Redesigning an antibody Fv against a bacterial ribosome-associated protein

The target, a bacterial ribosome-associated protein or one domain of it: MPPRSPIPQPVIVRAVPIELCQFLKFGGLTGTGGEAKQVISQGLVTLNGTVETQKRKKLLAGDQVTYDGKTLVVALA

The starting antibody Fv: VH: EVQLVQSGAEVKKPGESLKISCKGSGYLITYSYFGWVRQMPGKGLEWMGMIFLYNGETRYSPSFQGQVTISADKSITTAYLQWSSLKASDTAMYYCARLLWQNNAIGVEPWGQGTLVTVSS VL: DIVMTQTPLSSPVTLGQPASISCRSSQSLLDSFGNNELSWLQQRPGQPPRLLIYKASTRASGVPDRFSGSGAGTDFTLKISRVEAEDVGVYYCMQTLDFPFTFGGGTKVEIK

Here is the predicted structure of the unmutated complex.
């Protein structure tokens, strides 16, 4: 049985670029910025389908971030 | 306030093509998912599929995959539902609706007013 | 697909009396954020559906407080504390946990 694909949830930010760790916390994928940095460094986060380990990777509108089976998409106000 | 306005009622014959529309307006509408829902006469609701207006990503419910085409034109904030060859069994009311996340949970609102499609010989 | 089973099929109610509608899902609707992805919709005669409740118990904007939702996991209830004439219509539960989204079969509320 194939895994079900998550529906990317738009998360509205006031400006881009936004750092990956900030976005994980802001979007609710992690409870703290420290948790965000930890899961990124462990290789548990993908950016646009590719594992990303740079905690402060800069994101632009439309970028998709996946962690723990949940996908968020950067929505610029 | 976000609003969805659908194209008008259609009367068609089997084998004809049809494209109906759902135009959205309001705050950040281009970052919305538009869903299409079928209601056959006297029946309940069926989710057909949806499209993310921002990038055009589509998903189809399995029973509708290959039966319709969902598309969008982001520049006019409009989603479409299209048949290449209508059947009498396509006679139904078709609604569009938007997905809204609040506190990481989905609410499906607003709904369009509906487009009645009648397909008869 | 998640199957949604809704009872009763029809709920004739005396004006001013309560109504209660049940919805059961074939699997838990609890997501990883701790939300039950269950909505209740109202469809008045000749009108499009209208969101009443999402997250099992949160009223959508503009929905009167006589409508309440409860439940978790697989068992959910919509209650109308005092049915008014404008409440006539068909009520659907709907899950948004997993694609494709699915609806219950509907419950017709009518004044007897």
């Amino acid at each position: 049985m194939p895994p079900r694909s998550p529906i990317p949830q738009p998360v509205i930010v006031r400006a881009v670029p936004i750092e990956l760790c900030q976005f994980l916390k802001f979007g609710g994928l992690t409870g703290t910025g420290g948790e965000a940095k930890q899961v990124i460094s462990q290789g548990l986060v993908t950016l646009n389908g590719t594992v990303e380990t740079q905690k402060r990777k800069k994101l632009l509108a439309g970028d998709q971030v996946t962690y723990d089976g949940k996908t968020l998409v950067v929505a610029l106000a | 306030e976000v609003q969805l306005v659908q194209s008008g009622a259609e009367v068609k014959k089997p084998g004809e093509s049809l494209k109906i529309s759902c135009k959205g307006s309001g705050y950040l509408i281009t970052y919305s998912y538009f869903g299409w829902v079928r209601q056959m006469p006297g029946k309940g609701l069926e989710w057909m599929g949806m499209i993310f207006l921002y990038n055009g990503e589509t998903r189809y419910s399995p029973s509708f995959q290959g039966q319709v085409t969902i598309s969008a034109d982001k520049s006019i904030t409009t989603a479409y539902l299209q048949w290449s060859s209508l059947k009498a069994s396509d006679t139904a009311m078709y609604y569009c609706a938007r997905l809204l996340w609040q506190n990481n949970a989905i609410g499906v609102e607003p709904w369009g007013q509906g487009t009645l499609v009648t397909v008869s010989s | 697909d998640i199957v949604m089973t809704q009872t009763p099929l029809s709920s004739p109610v005396t004006l001013g009396q309560p109504a209660s509608i049940s919805c059961r899902s074939s699997q838990s609707l609890l997501d990883s954020f701790g939300n039950n992805e269950l909505s209740w919709l109202q469809q008045r005669p000749g009108q499009p559906p209208r969101l009443l409740i999402y997250k099992a118990s949160t009223r959508a904007s503009g929905v009167p407080d006589r409508f309440s939702g409860s439940g978790a996991g697989t068992d959910f209830t919509l209650k109308i504390s005092r049915v008014e004439a404008e409440d006539v219509g068909v009520y659907y539960c709907m899950q948004t946990l997993d694609f494709p989204f699915t609806f219950g079969g509907g419950t017709k509320v009518e004044i007897k």

The site combined the target's proline-rich N-terminal stretch with a neighbouring surface of strands and loops. Here, H: and L: mark the antibody's heavy and light chains, residues without a prefix belong to the target, and numbering is sequential along each chain. All structures and binding outcomes were computed, not measured.

At the start, H:Y33, H:M50, H:R59, H:W101 and L:F101 gathered around the target's I7. The light chain reached R4 and K70, while the heavy chain also covered P8 to P10, I12 and parts of the C-terminal end. Each step was made on, and compared with, the best design so far, called the current lead.

1. L:D98S, in CDR-L3, was predicted to be harmful. The aspartate had lain against R4 and formed a salt bridge with it, whereas serine made no lasting contact. The antibody also shifted, gaining contacts around I7 but losing the hold of H:Y33 on P10 and the P8 backbone. The charge pair probably helped position the target's tail, and the starting design remained the lead.

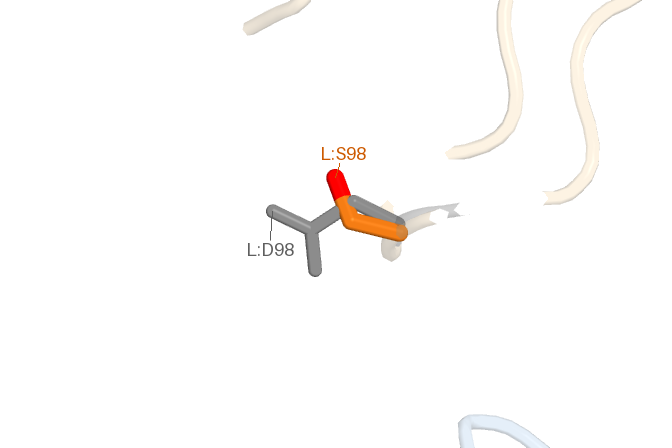
L:D98S with the old binder laid onto the new pose, the old side chain gray and the new one orange; target residues, blue in close-ups, are too distant to be drawn here. The close-ups each come from a single predicted structure, whose polar contacts are dashed; the text goes by what most predictions agree on, which may be fewer bonds.

2. For L:F99Y, next along CDR-L3, the predicted effect was strongly negative. The phenylalanine had hydrogen-bonded to R4 through its backbone, and with tyrosine the complex could not be modelled reliably. Tyrosine has the same backbone, so that bond does not explain the result. There may have been no room or partner for the added hydroxyl.

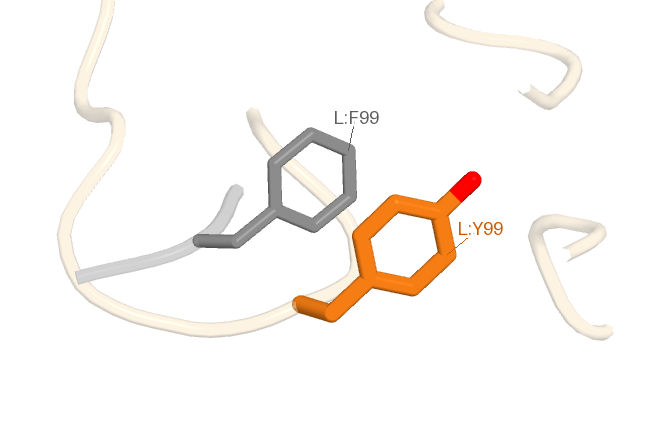
L:F99Y, with no target residue near enough to be drawn.

3. H:W101S/L:F33E changed CDR-H3 and CDR-L1 together and was predicted to be harmful. The tryptophan had covered I7, Q9 and P10 and hydrogen-bonded to Q9, but serine reached only I7. Glutamate lost the phenylalanine's contact with K70 despite its complementary charge, and the binding pose moved. Lost nonpolar surface is a plausible cause, though the two substitutions cannot be separated.

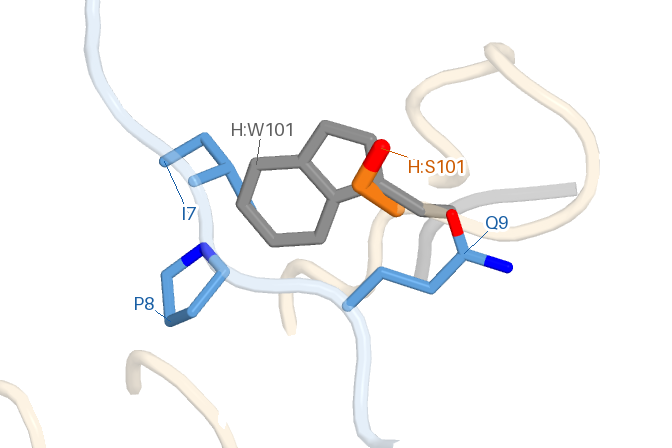
H:W101S beside target I7, P8 and Q9, with the old binder laid onto the new pose.

4. H:N55D/L:F99Y, in CDR-H2 and CDR-L3, had a strongly negative predicted effect. H:N55 had only grazed Q64, L:F99 had made its backbone bond to R4, and the variant gave no dependable structure. Because L:F99Y had done similar damage alone, this step said little about the aspartate.

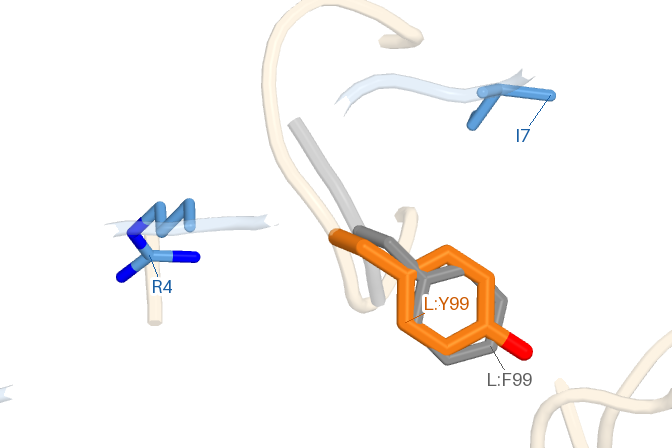
L:F99Y near target R4 and I7, with the variant laid onto the earlier design's pose.

5. The CDR-H1 substitution H:Y31I was predicted to be helpful. Tyrosine had rested on A75 and hydrogen-bonded to the L76 backbone, while isoleucine met I12 instead. H:Y54 left G62 and took over both of the old tyrosine's roles. The likely benefit was a new aliphatic contact with the grip on the C-terminal strand preserved. This variant became the current lead.

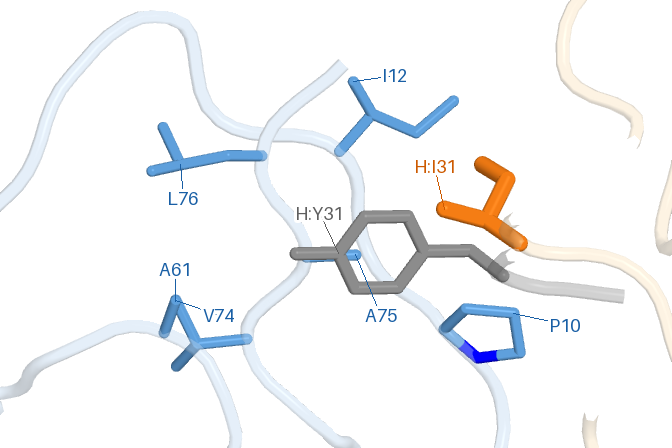
H:Y31I among target P10, I12, A61, V74, A75 and L76.

6. H:Y33W, also in CDR-H1, was predicted to be very harmful. Tryptophan kept the tyrosine's contact with I7 and its hydrogen bond to the P8 backbone, and added packing against P8. However, H:R59 lost touch with I7. The larger ring may have crowded the residues around I7, although the contacts hardly account for so large a penalty.

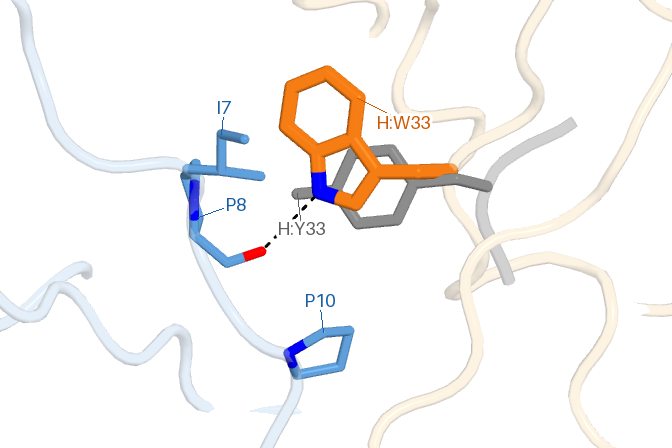
H:Y33W with target I7, P8 and P10.

7. In CDR-H2, H:Y54R produced a strongly negative predicted effect. It removed the tyrosine that now lay against A75 and bonded to the L76 backbone, and no convincing pose remained. A flexible, charged arginine was probably a poor replacement for a ring that could both cover a small nonpolar residue and aim a hydroxyl at the strand.

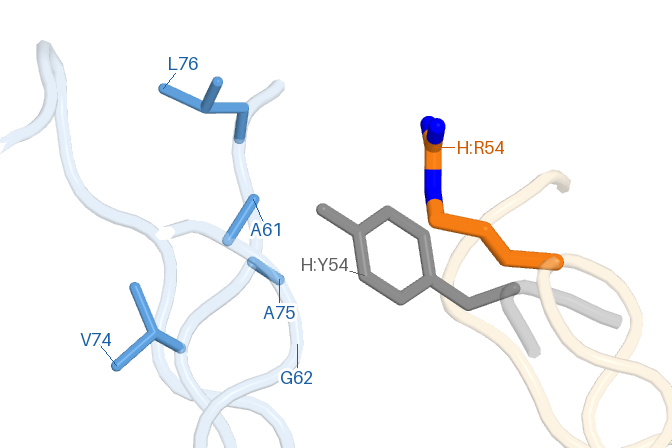
H:Y54R near target A61, G62, V74, A75 and L76, with the variant laid onto the earlier design's pose.

8. The pair H:R59V/L:F33L, in CDR-H2 and CDR-L1, was predicted to be very harmful. Arginine had hydrogen-bonded to the backbone of S5 and P6 while leaning on I7, and the short valine kept none of this. Leucine only skimmed K70, where phenylalanine had made firm contact. The larger loss of contact was on the heavy chain, but this step alone could not assign the blame.

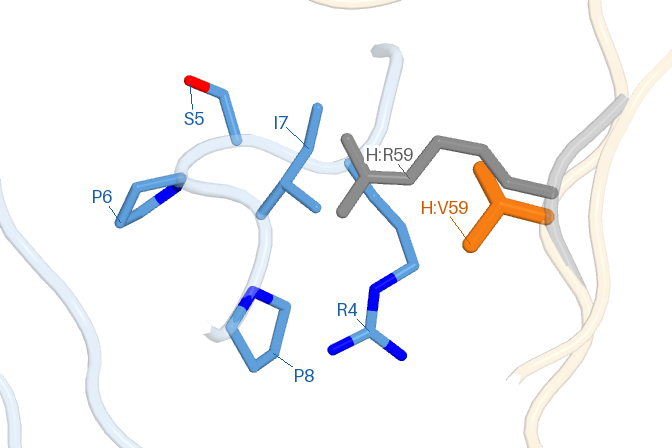
H:R59V alongside target R4, S5, P6, I7 and P8.

9. H:R59M/L:S32Q, in the same two loops, was predicted to be harmless, with no clear gain, so the lead stayed as it was. Methionine gave up the bonds to S5 and P6 but still touched I7. Glutamine brushed D68, G69 and K70, where serine had brushed only K70. Reaching I7 with a long side chain may have mattered more than the hydrogen bonds, unless the glutamine offset a loss.

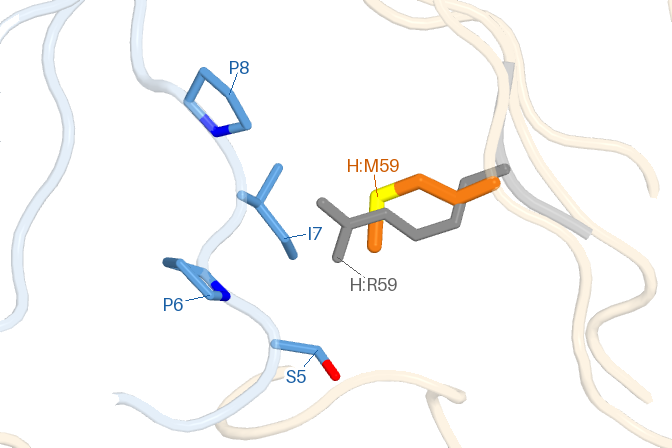
H:R59M alongside target S5, P6, I7 and P8.

10. The predicted effect of H:W101Q in CDR-H3 was strongly negative. Without the tryptophan spanning I7, Q9 and P10, the antibody had no well-defined placement. Glutamine could in principle replace the hydrogen bond to Q9, which suggests that the broad indole surface was what went missing.

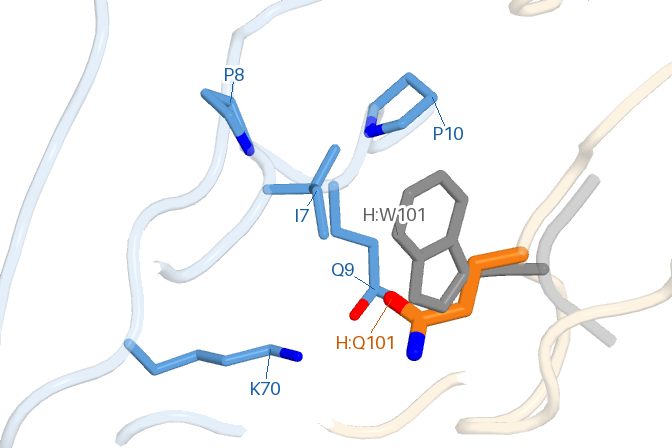
H:W101Q near target I7 to P10 and K70, with the variant laid onto the earlier design's pose.

11. Two CDR-H2 substitutions, H:F52Y/H:R59G, were together predicted to be very harmful. The first added a hydroxyl to a ring that had sat against the nonpolar P10 and V73. The second removed the side chain that had held S5, P6 and I7. No reliable complex emerged, and either change could have been responsible.

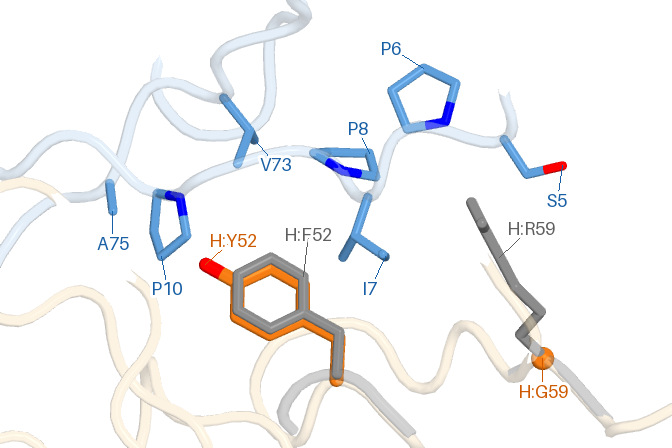
H:F52Y/H:R59G near target S5 to P8, P10, V73 and A75, with the variant laid onto the earlier design's pose.

12. H:N55Y, again in CDR-H2, had a large negative predicted effect. Where asparagine had just reached Q64, tyrosine lay against A61 and G62 and hydrogen-bonded to their backbones, and H:Y33 gained packing against P8. The contacts do not explain this outcome, a reminder that a larger interface need not mean better predicted binding.

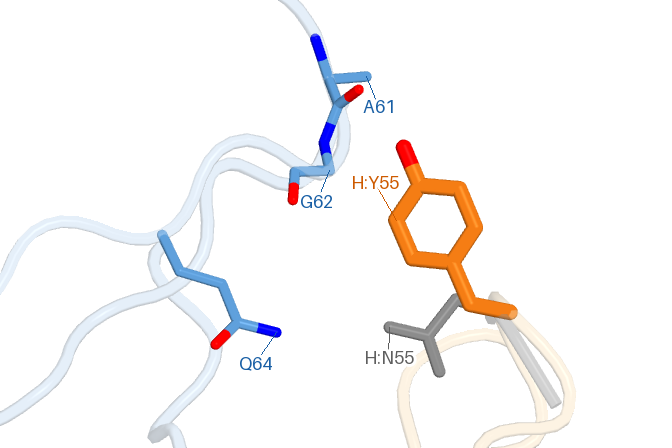
H:N55Y with target A61, G62 and Q64.

13. On its own, L:F33L in CDR-L1 was predicted to be helpful. Leucine kept the contact with K70, H:Y33 settled against P8, and H:N104 in CDR-H3 gained hydrogen bonds to the G27 backbone and, through its own backbone, to K70. The smaller side chain may have let CDR-H3 sit closer. This result also pointed to H:R59V as the likely problem in step 8. L:F33L joined H:Y31I in the current lead.

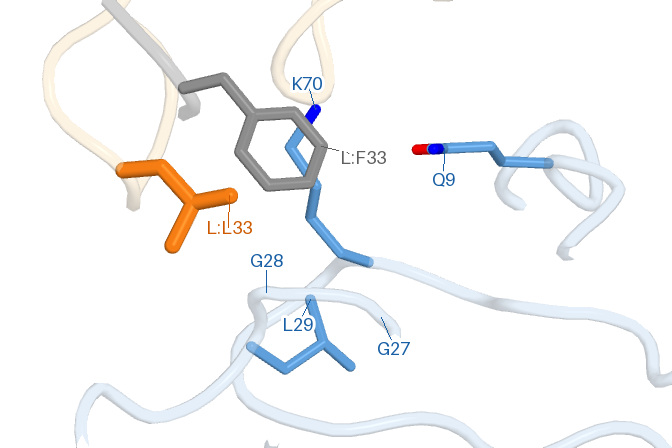
L:F33L among target Q9, G27, G28, L29 and K70.

14. H:Y33W, tried on this new lead, was predicted to be very harmful once more. Tryptophan retained I7, P8 and the backbone hydrogen bond but lacked the tyrosine's contact with P10, and H:R59 again came away from I7. That repeated loss supported the idea that a bigger ring disturbed its neighbours.

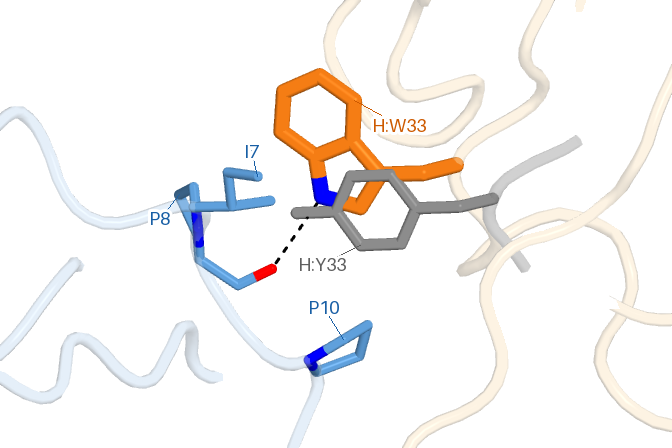
H:Y33W beside target I7, P8 and P10.

15. With H:W101Y in CDR-H3, the predicted effect was strongly negative. Tyrosine covered I7 through P10 and hydrogen-bonded to the I7 backbone instead of Q9. Meanwhile, H:N104 lost its bonds to G27 and K70, and H:Y33 lost its packing against P8. An aromatic ring was apparently not enough, and tryptophan's particular shape may have supported the surrounding contacts.

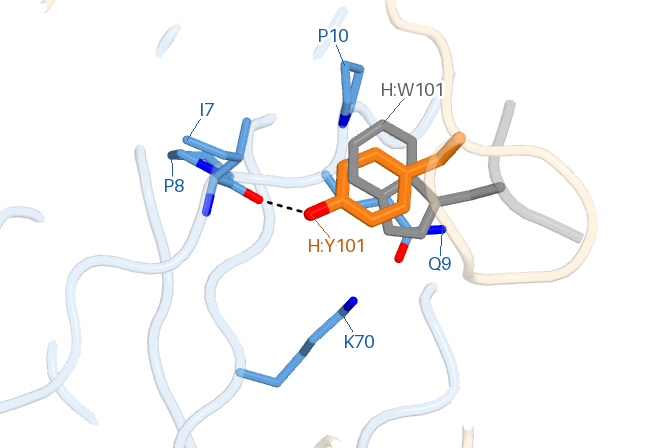
H:W101Y with target I7, P8, Q9, P10 and K70.

16. H:R59Q in CDR-H2 was predicted to be very harmful. Glutamine only grazed S5 and I7, losing arginine's bonds to the S5 and P6 backbone, and H:N104 lost its bonds to Q9, G27 and K70. Like valine, and unlike methionine, it failed to sit firmly against I7, which fit a need for both length and nonpolar surface here.

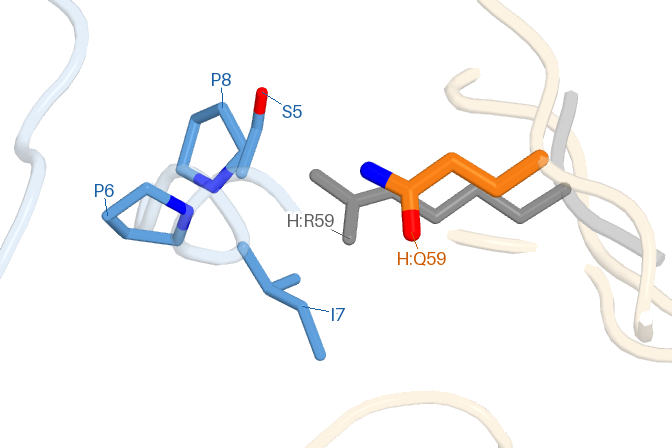
H:R59Q beside target S5, P6, I7 and P8.

17. For H:Y33I in CDR-H1, the predicted effect was large and negative. Tyrosine had touched I7, P8 and P10 and bonded to the P8 backbone, whereas the variant could not be placed with any certainty. Isoleucine lacks both the flat ring and the hydroxyl. Taken with the tryptophan results, this suggested a position closely fitted to tyrosine.

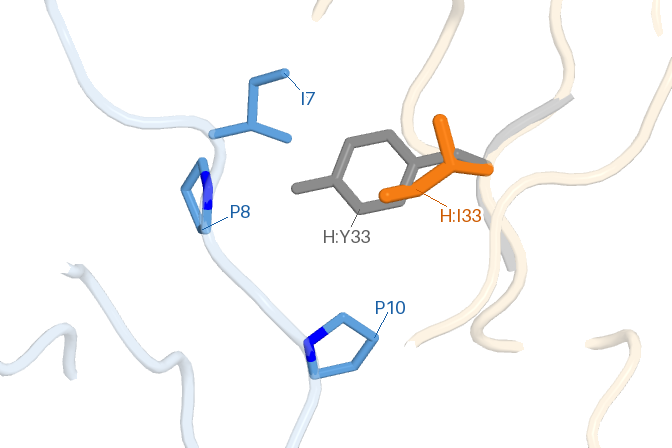
H:Y33I near target I7, P8 and P10, with the variant laid onto the earlier design's pose.

18. H:S32N/L:L97W, in CDR-H1 and CDR-L3, had a positive predicted effect. Neither original residue had made steady contact, nor did the new asparagine, but the tryptophan lay across M1, P2 and P3. L:D98 added contact with P3 and a bond to the R4 backbone, and H:R59 gained a bond to S5. Aromatic faces pair well with prolines, so the tryptophan offers a plausible explanation, but neither substitution was tested alone. Both were carried forward.

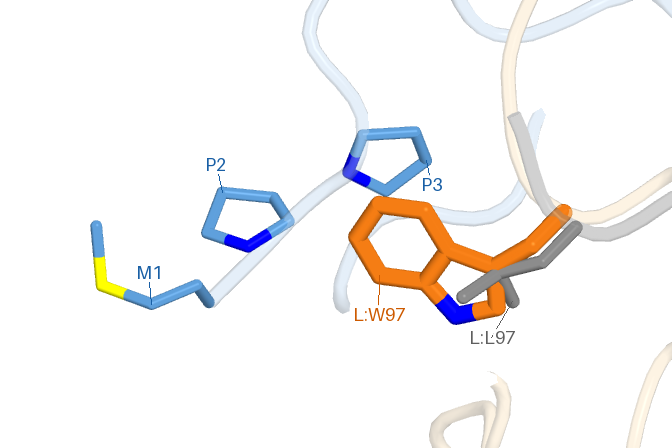
L:L97W with target M1, P2 and P3.

The best design overall carried H:Y31I/H:S32N/L:F33L/L:L97W and was predicted to bind far better than the start, with a confidently modelled interface.

Its sequence: VH: EVQLVQSGAEVKKPGESLKISCKGSGYLITINYFGWVRQMPGKGLEWMGMIFLYNGETRYSPSFQGQVTISADKSITTAYLQWSSLKASDTAMYYCARLLWQNNAIGVEPWGQGTLVTVSS VL: DIVMTQTPLSSPVTLGQPASISCRSSQSLLDSLGNNELSWLQQRPGQPPRLLIYKASTRASGVPDRFSGSGAGTDFTLKISRVEAEDVGVYYCMQTWDFPFTFGGGTKVEIK

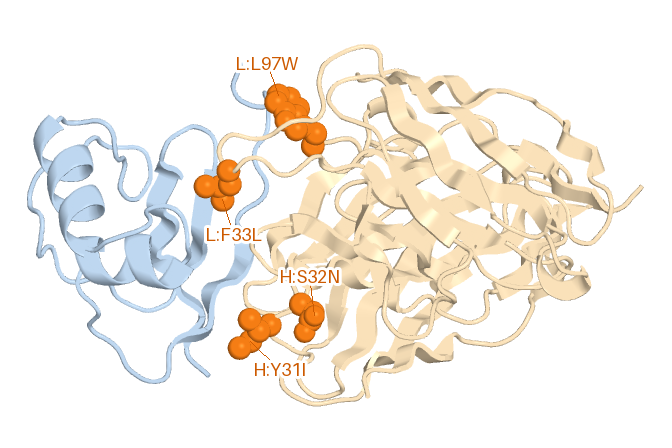
The whole final complex, with the target pale blue, the binder pale orange and the side chains that differ from the start as orange spheres.

The predictions favored a binder that followed the target's N-terminal stretch, covering its nonpolar side chains and hydrogen-bonding to its backbone. The core lay at I7 to P10, where tyrosine at H:33 and tryptophan at H:101 outperformed every replacement tried, alongside contacts from H:M50, H:F52 and L:F101. H:59 appeared to need a long side chain reaching I7, either arginine or, on the evidence of one paired change, methionine.

Around that core, the predictions favored aspartate at L:98 opposite R4, tyrosine at H:54 against A75 and L76, and aliphatic residues at H:31 and L:33, facing I12 and K70 respectively. In the final model, K70 also formed salt bridges with L:D31 and L:E37. Tryptophan at L:97, favored together with asparagine at H:32, extended the interface to the tip of the tail.

The changes to avoid, by these predictions, were resizing the rings at H:33 and H:101, putting valine or glutamine at H:59, removing the charge at L:98, placing arginine at H:54, and introducing tyrosine at L:99 or H:55. The predicted gains came from adjusting the edges of the interface while keeping the side chains around I7 as they were.